# A nanobody against a bacterial carrier domain-containing protein

Target, a bacterial carrier domain-containing protein: MGTEDKRVLELVAKVARKDVAAVSPDLRIAEDLGVKSVGRIELAALLEDELGVEIGNFEMRKPKTVREVIGLVNSKL

Starting nanobody, numbered sequentially along the chain: QVQLQQSGGGLVQAGGSLRLSCAASGRTGSITLVGWFRQAPGKEREFVGGIDTILDRTTYADSVRGRFTISRDDAKATVYLQMNSLKPEDTAVYYCATSNTGTPTSIDEDNGIWGQGTQVTVSS

Predicted complex (target, then binder):
């Protein structure tokens, strides 16, 4: 378990405009949470600002689920 | 990139116990699912148990439920398989594997990173 998993969930929830309690690792970013191209850019910027990681735009397009976003972020901490 | 190093196997008498270790190195924070699998000679690899580290949820195959327990030490980036009440049919090469896709049971060679395997032999 990564030390920042809860924070990543909170930021995904913020971008998706959902309660963090409704955001589980198995949800799909686009299909379940409605976070598409603009939202993914916003999410990458928030993750970079809040967690001090560097995420390329093409990198943020690859994760399909919240779990995969968490894995991506944790790979950079 | 993550690498998994296994340890803790060996020979034990039926009814005995062993603890297997799966130590991660590299970007270990990226690990979100860990599975334990085993393969006996001439048989297909089978799922033993696993942990979803985000949900903090463990799952076990029916054949080991109540006898095997998965735990972890986040400071050491290590996941353990405690095997109690061992039986000769538990004899196998045990593998740990990790993935960020699916569930612990769905980890395979395409989506997962695998440890090197450790032999567990349970004598009568």
């Amino acid at each position: 378990m990564g030390t920042e998993d809860k924070r990543v969930l909170e930021l995904v929830a913020k971008v998706a405009r959902k309660d963090v309690a409704a955001v589980s690792p198995d949800l799909r970013i686009a299909e379940d949470l409605g976070v598409k191209s603009v939202g993914r850019i916003e999410l990458a910027a928030l993750l970079e600002d809040e967690l001090g990681v560097e995420i390329g735009n093409f990198e943020m397009r690859k994760p399909k689920t919240v779990r995969e976003v968490i894995g991506l972020v944790n790979s950079k901490l | 990139q993550v690498q998994l190093q296994q340890s803790g196997g060996g020979l034990v008498q039926a009814g005995g116990s062993l603890r297997l270790s799966c130590a991660a190195s590299g970007r270990t924070g990226s690990i979100t699912l860990v599975g334990w699998f085993r393969q006996a000679p001439g048989k297909e690899r089978e799922f033993v148990g696993g942990i979803d580290t985000i949900l903090d949820r463990t799952t076990y195959a029916d054949s080991v439920r109540g006898r095997f327990t998965i735990s972890r030490d986040d400071a050491k980036a290590t996941v353990y398989l405690q095997m109690n009440s061992l039986k000769p049919e538990d004899t196998a090469v045990y593998y740990c594997a990790t993935s960020n896709t699916g569930t612990p049971t769905s980890i395979d060679e395409d989506n997962g990173i695998w440890g090197q395997g450790t032999q567990v032999t349970v004598s009568s």

All structures here are modeled, and every effect on binding is a prediction, not a measurement.

## The CDR1 loop

Is predicted binding to the target diminished in the I31F candidate?

Result: No; it is enhanced. The binder's Ile31 has no steady contact, whereas the larger Phe31 just reaches target Met1. Binder Arg27 and Ser30 meanwhile stop packing against target Ser75, so the contacts hardly explain the gain. This candidate becomes the parent sequence, on which further changes are made.

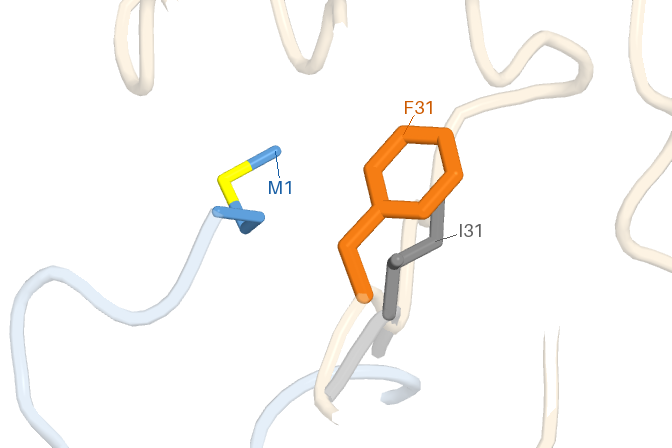
I31F beside target Met1, with the old side chain gray, the new one orange and target residues blue. Dashes in these pictures mark polar contacts in a single prediction; the description keeps to bonds found in a majority of the models.

Does L33Q do anything to predicted binding?

Result: Yes, it weakens it. Binder Leu33 rests against target Arg67, and with polar glutamine there, this candidate has no reliable modeled pose to show why. The parent sequence keeps leucine.

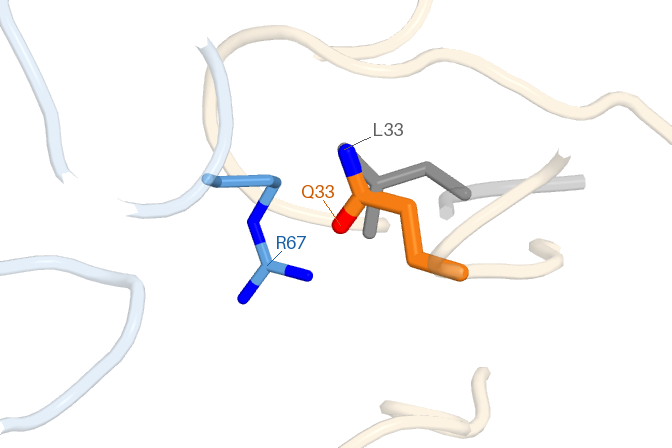
L33Q with target Arg67.

Is a colleague right to expect the S30Y candidate to bind more poorly than the parent sequence?

Result: No, predicted binding is comparable. Serine and tyrosine both only graze target Asn74, so the ring seems to find little to do. Binder Ile54 picks up packing against target Asp5, without evident benefit, and Ser30 stays.

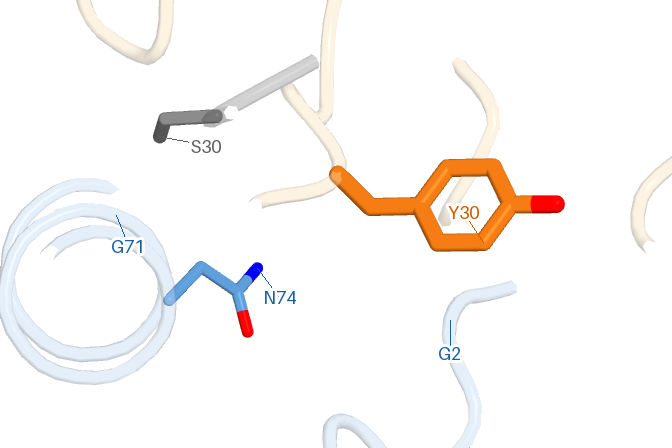
S30Y with target Gly2, Gly71 and Asn74.

## CDR1, CDR2 and their neighbors

Does the candidate with T32R and D52Y gain or lose predicted affinity?

Result: It loses a great deal. In the parent sequence, Thr32 packs against target Arg67, and Asp52 in CDR2 forms a salt bridge with it. The candidate cannot be placed with confidence. Removing the acid while adding a positive charge plausibly makes Arg67 unwelcome, though neither change is isolated.

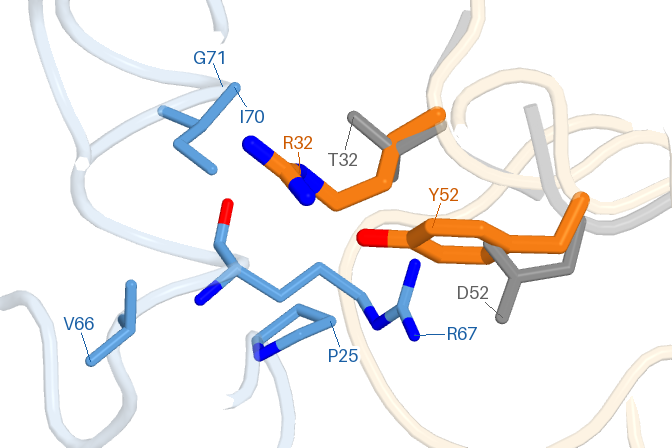
T32R and D52Y laid onto the earlier design's pose, with target Pro25, Arg67 and Ile70.

Good or bad for predicted binding: I54Y with T101Y?

Result: Very bad. Binder Ile54 sits against target Pro25 and Ile70, while Thr101 in CDR3 hydrogen-bonds to target Glu68. With tyrosines at both positions, no dependable pose emerges. Either ring may be too bulky for the space it inherits.

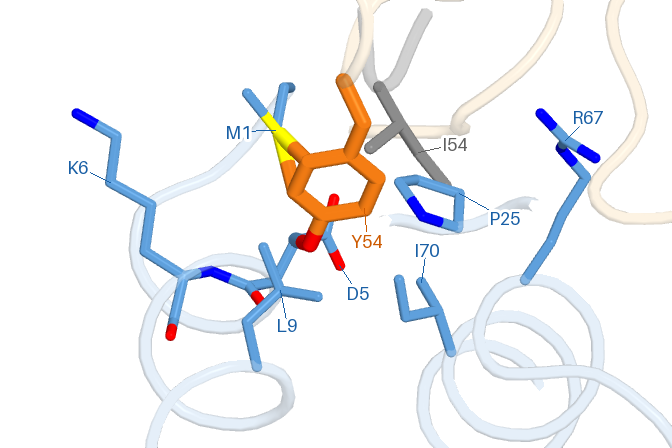
I54Y with target Asp5, Leu9, Pro25, Arg67 and Ile70.

Would S30D, L33Q and I54D together be expected to make this binder worse or better?

Result: Much worse. The binder's Ser30 lightly touches target Asn74, Leu33 lies against Arg67, and Ile54 covers Pro25 and Ile70. The candidate's position is uncertain. A carboxylate on that nonpolar patch is probably costly, but L33Q also hurts this parent sequence by itself, so the blame cannot be assigned.

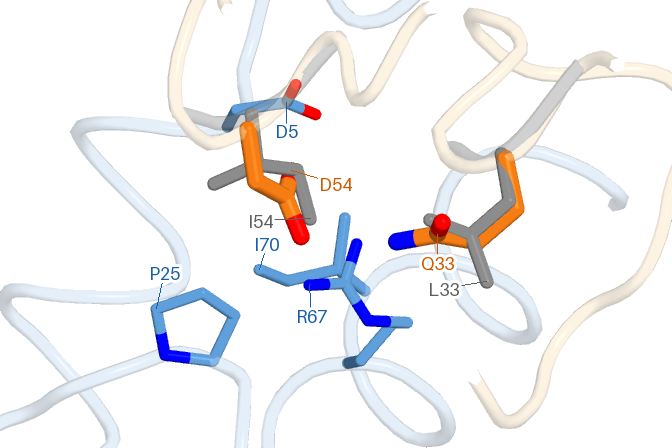
I54D and L33Q laid onto the earlier design's pose, with target Asp5, Pro25, Arg67 and Ile70.

Is modeled binding diminished in the candidate carrying G29S, F31V and L55V?

Result: No; it is enhanced. Binder Gly29 has no steady contact, but Ser29 packs against target Asn74 and hydrogen-bonds to it through its own backbone. Where Phe31 only brushes target Met1, Val31 packs against it and pairs with it backbone to backbone. Val55 keeps leucine's contact with target Pro25.

Elsewhere in the binder, Thr28 also bonds to the Met1 backbone, Thr32 gains a hydrogen bond to target Arg67, and Ile54 meets target Asp5. The smaller valines may let the loops settle closer, although no single change can take the credit. All three enter the parent sequence.

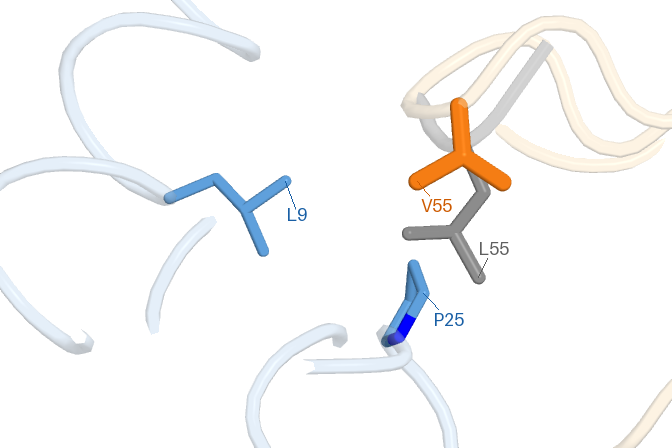
L55V with target Leu9 and Pro25, the old binder laid onto the new pose.

Does I54K do anything to computed binding?

Result: Yes, it weakens it greatly. Binder Ile54 now nestles among target Asp5, Pro25, Arg67 and Ile70, and lysine leaves the pose unresolved. Along with the tyrosine and aspartate candidates, this suggests that the site suits a compact, nonpolar side chain.

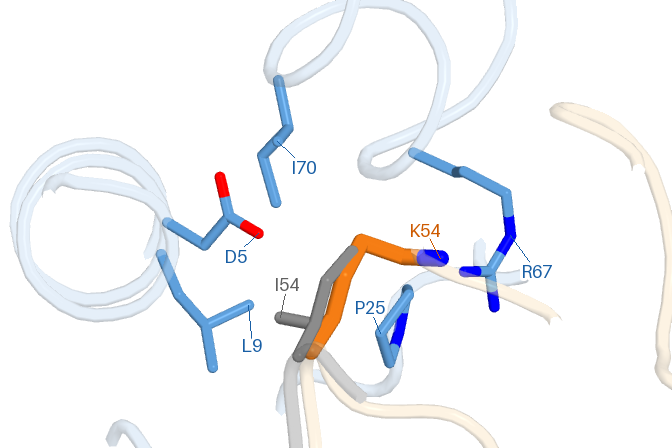
I54K laid onto the earlier design's pose, with target Asp5, Pro25, Arg67 and Ile70.

Is it true, as a colleague thinks, that the T32K candidate has poorer predicted binding than the parent sequence?

Result: Yes, far poorer. Binder Thr32 hydrogen-bonds to target Arg67 through both backbone and side chain, and the lysine candidate finds no convincing pose. Losing the small hydroxyl and putting a long, positive side chain beside an arginine could both contribute.

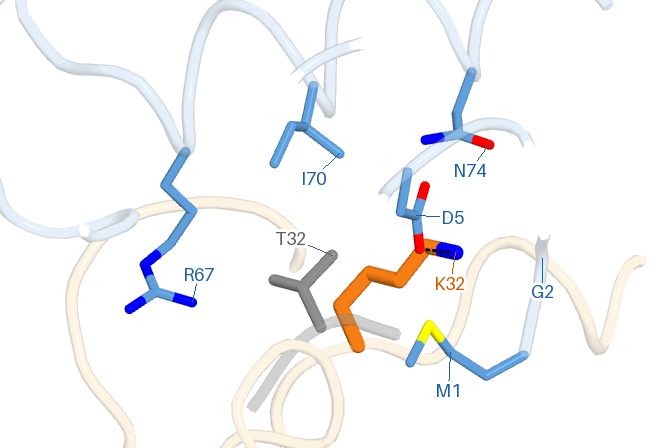
T32K with target Asp5, Arg67, Ile70 and Asn74.

With T32I and L33F, is the binder predicted to gain or lose affinity?

Result: It loses heavily. The threonine's hydrogen bonds and the leucine's packing both involve target Arg67, and the replacements yield no trustworthy pose. Isoleucine is branched like threonine but lacks its hydroxyl, which may matter, though the larger Phe33 could also be responsible.

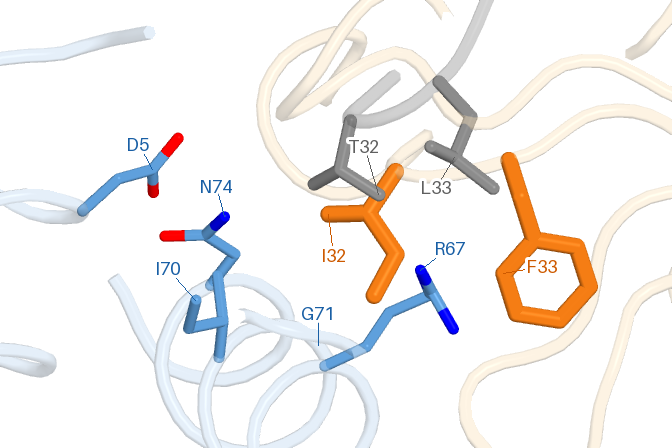
T32I and L33F with target Asp5, Arg67, Ile70 and Asn74.

Good or bad for modeled binding: L33Q in the present parent sequence?

Result: Good. Gln33 packs against target Arg67 just as leucine does. In CDR3, Gly102 gains a backbone hydrogen bond to Arg67 and Thr103 meets target Asp26, while binder Ile54 stops packing on Arg67.

The same change is unfavorable before G29S, F31V and L55V, so its effect depends on the surrounding sequence. Perhaps those changes seat the loops in a way that accommodates glutamine. L33Q is carried forward.

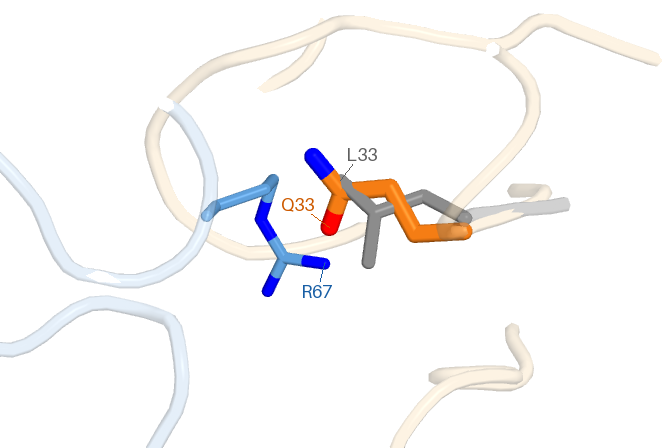
L33Q with target Arg67.

## CDR3 and the adjoining loops

Would N100Q with P104V make predicted binding worse or better?

Result: Better. Binder Asn100 skims target Arg67 and Glu68, and the longer glutamine also brushes Gly71. Neither proline nor valine at 104 makes steady contact. Binder Thr101 now packs against Glu68 and framework Arg72 against target Met1, but Gly102 loses its bond to Arg67, and binder Asp52 comes near the like-charged target Asp26. These mixed shifts do not clearly explain the gain, which may reflect an altered CDR3 shape. Both changes join the parent sequence.

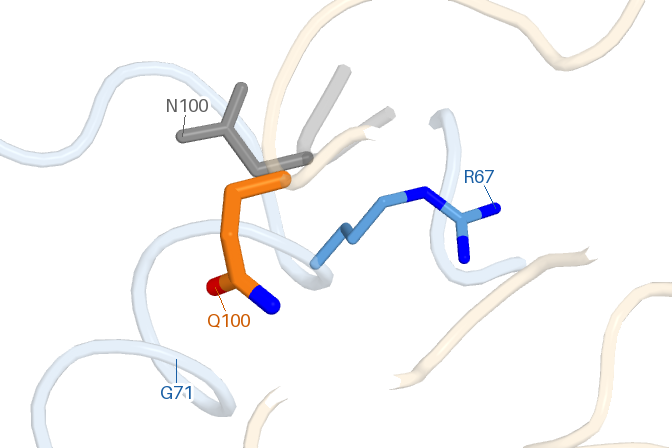
N100Q with target Arg67 and Gly71.

Is predicted binding diminished in the T105S candidate?

Result: No, it is essentially undiminished. Neither side chain at this CDR3 position engages the target steadily, which fits the small effect of removing a methyl group. The parent sequence retains Thr105.

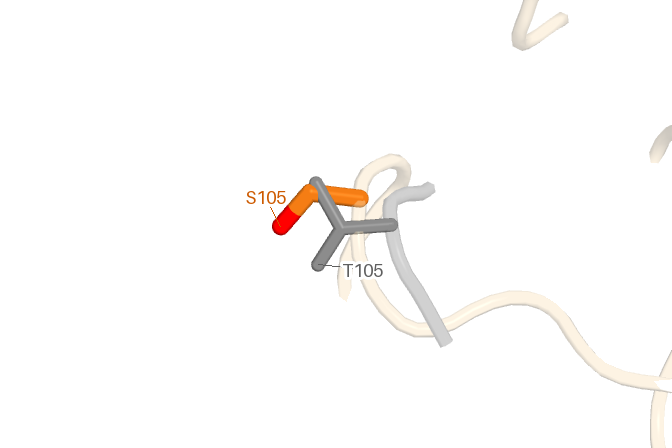
T105S, with no target residue close enough to be drawn.

Do T32N, Q33L and Q100T together do anything to modeled binding?

Result: Yes, they weaken it sharply. Binder Asn32 still hydrogen-bonds to target Arg67 and now packs against Met1, but lacks threonine's backbone bond and packing with Arg67. Leu33 stays against Arg67, and Thr100 no longer reaches target Gly71. Binder Thr28 loses its bond to Met1, and Ser29 leaves target Asn74 for the backbone of Gly2. CDR1 appears to have slipped, though which change moves it is unclear.

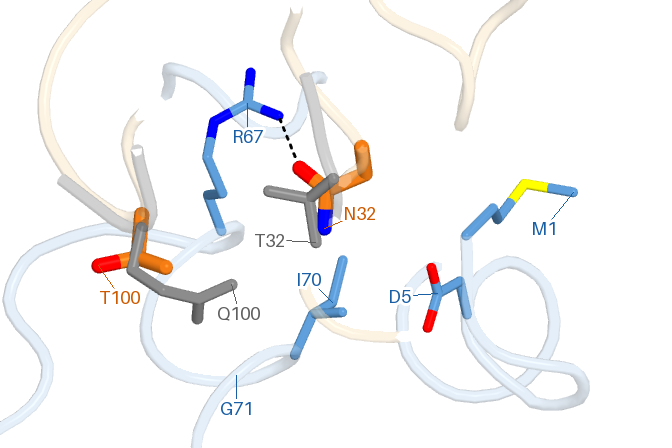
T32N and Q100T with target Met1, Arg67, Ile70 and Gly71.

A colleague expects the candidate with D52G and T103L to bind more poorly than the parent sequence; do the predictions agree?

Result: Yes, by a wide margin. Binder Asp52 packs against target Pro25 and forms a salt bridge with Arg67, whereas Thr103 only grazes target Asp26. The candidate has no well-defined pose. Losing the salt bridge is the likelier cause, despite relief from repulsion with Asp26, but T103L is not tested separately.

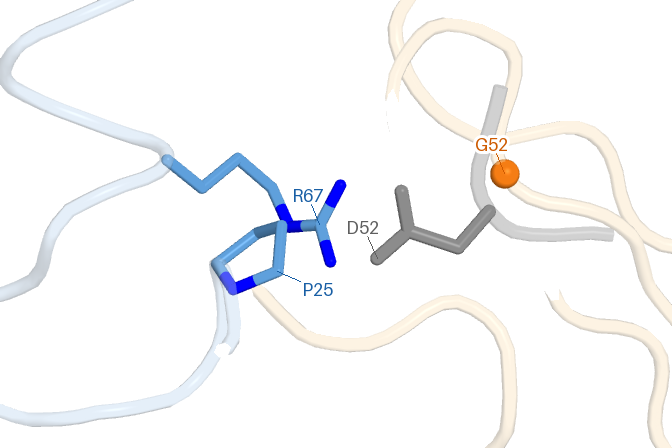
D52G laid onto the earlier design's pose, with target Pro25 and Arg67.

Does the candidate with R27I, T53S and S99D gain or lose computed affinity?

Result: It loses substantially. Arg27 in CDR1 hydrogen-bonds to the backbone of target Asn74 and Ser75, which isoleucine's side chain cannot do. Binder Ser53 preserves threonine's packing against target Met1, and Asp99, like serine, has only a glancing contact with target Arg67. Binder Val31 also loses its hold on Met1, and Thr32 its packing on Arg67, suggesting a loosened CDR1.

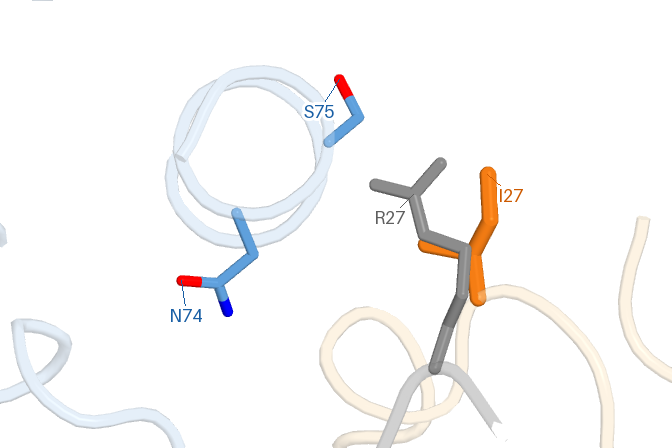
R27I with target Asn74 and Ser75.

Good or bad for predicted binding: R27S with S99D?

Result: Very bad. Binder Ser27 makes none of arginine's bonds to target Asn74 and Ser75, Asp99 lacks even serine's light touch on Arg67, and Val31 stops packing against Met1. Arginine's reach to the end of the target's helix probably matters. However, both candidates lacking Arg27 also carry S99D, so the aspartate may be at fault too.

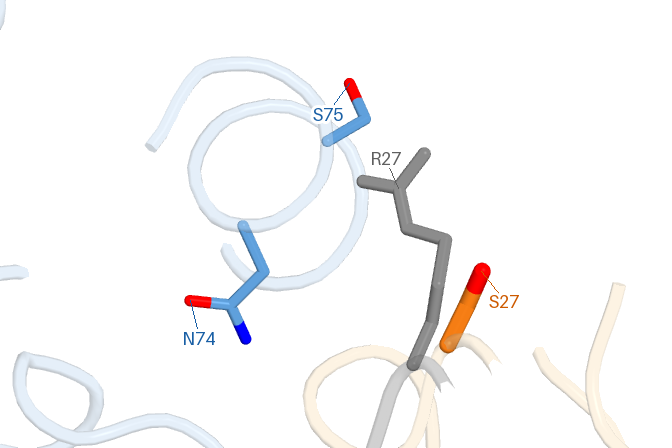
R27S with target Asn74 and Ser75.

Would S30K, V55M and G102R together be expected to make this binder worse or better?

Result: Far worse. In the parent sequence, Ser30 brushes target Met1, Val55 rests on Pro25, and Gly102 lies lightly against Asp26 and Arg67. Where the candidate sits cannot be established. All three side chains grow, and one brings positive charge near Arg67, so crowding and repulsion are both plausible.

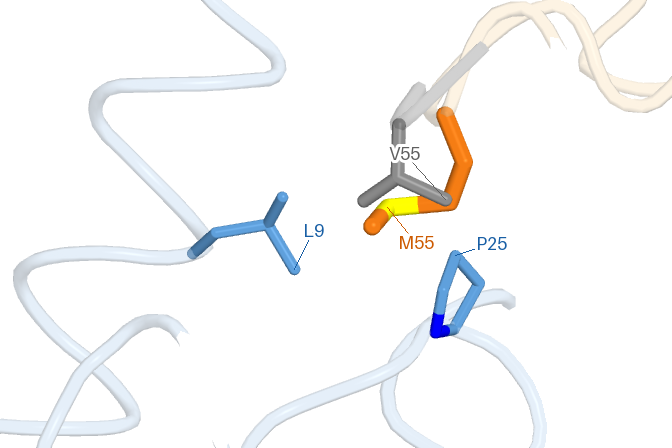
V55M with target Leu9 and Pro25.

Is predicted binding diminished in the candidate with V31I and T101S?

Result: Yes, diminished. Binder Ile31 keeps valine's backbone bond and packing with target Met1, and Ser101 still lies against target Glu68. Yet binder Ser29 stops packing on target Asn74 and bonds to the Gly2 backbone, while framework Arg72 loses Met1. Isoleucine's extra bulk may nudge CDR1, though T101S could contribute. Neither change is kept.

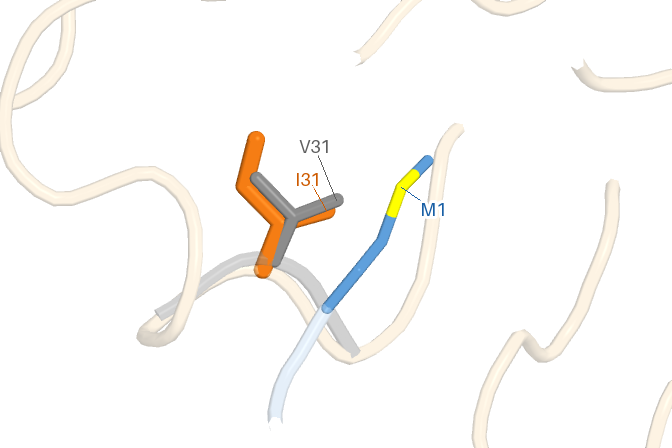
V31I with target Met1.

## What this target wants from a binder

The best design carries G29S, I31V, L33Q, L55V, N100Q and P104V. Its interface is modeled with confidence, and its predicted binding is far better than the starting nanobody's.

Final sequence: QVQLQQSGGGLVQAGGSLRLSCAASGRTSSVTQVGWFRQAPGKEREFVGGIDTIVDRTTYADSVRGRFTISRDDAKATVYLQMNSLKPEDTAVYYCATSQTGTVTSIDEDNGIWGQGTQVTVSS

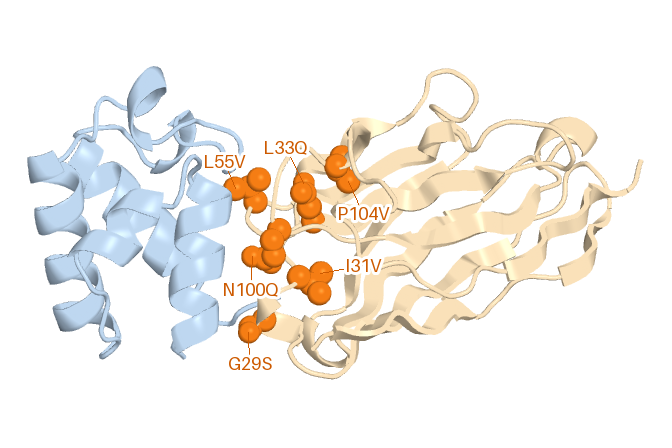
The whole final complex, target pale blue and binder pale orange, with side chains that differ from the start as orange spheres.

The predictions favor surrounding target Arg67 with a small hydroxyl at binder Thr32, an acid at Asp52 and, in this setting, glutamine at 33. They also favor compact, nonpolar side chains against target Pro25: Ile54, which also meets Asp5 and Ile70, and Val55. The evidence is most direct for positions 32, 33 and 54, each changed on its own.

In the favored pose, binder Thr28 and Val31 pair with the backbone of target Met1, while Thr53 and Arg72 pack against that residue. Binder Arg27 bonds to the backbone of target Asn74 and Ser75, with little Ser29 against Asn74. Binder Arg57 forms a salt bridge with target Asp26, and Thr101 rests on target Glu68.

The predictions disfavor lysine at 32 or 54 and, less certainly, other large or charged replacements there, or the loss of Asp52 or Arg27. Tyrosine at 30 and serine at 105 make little difference where tried. As L33Q shows, a change is best judged in the sequence that will carry it.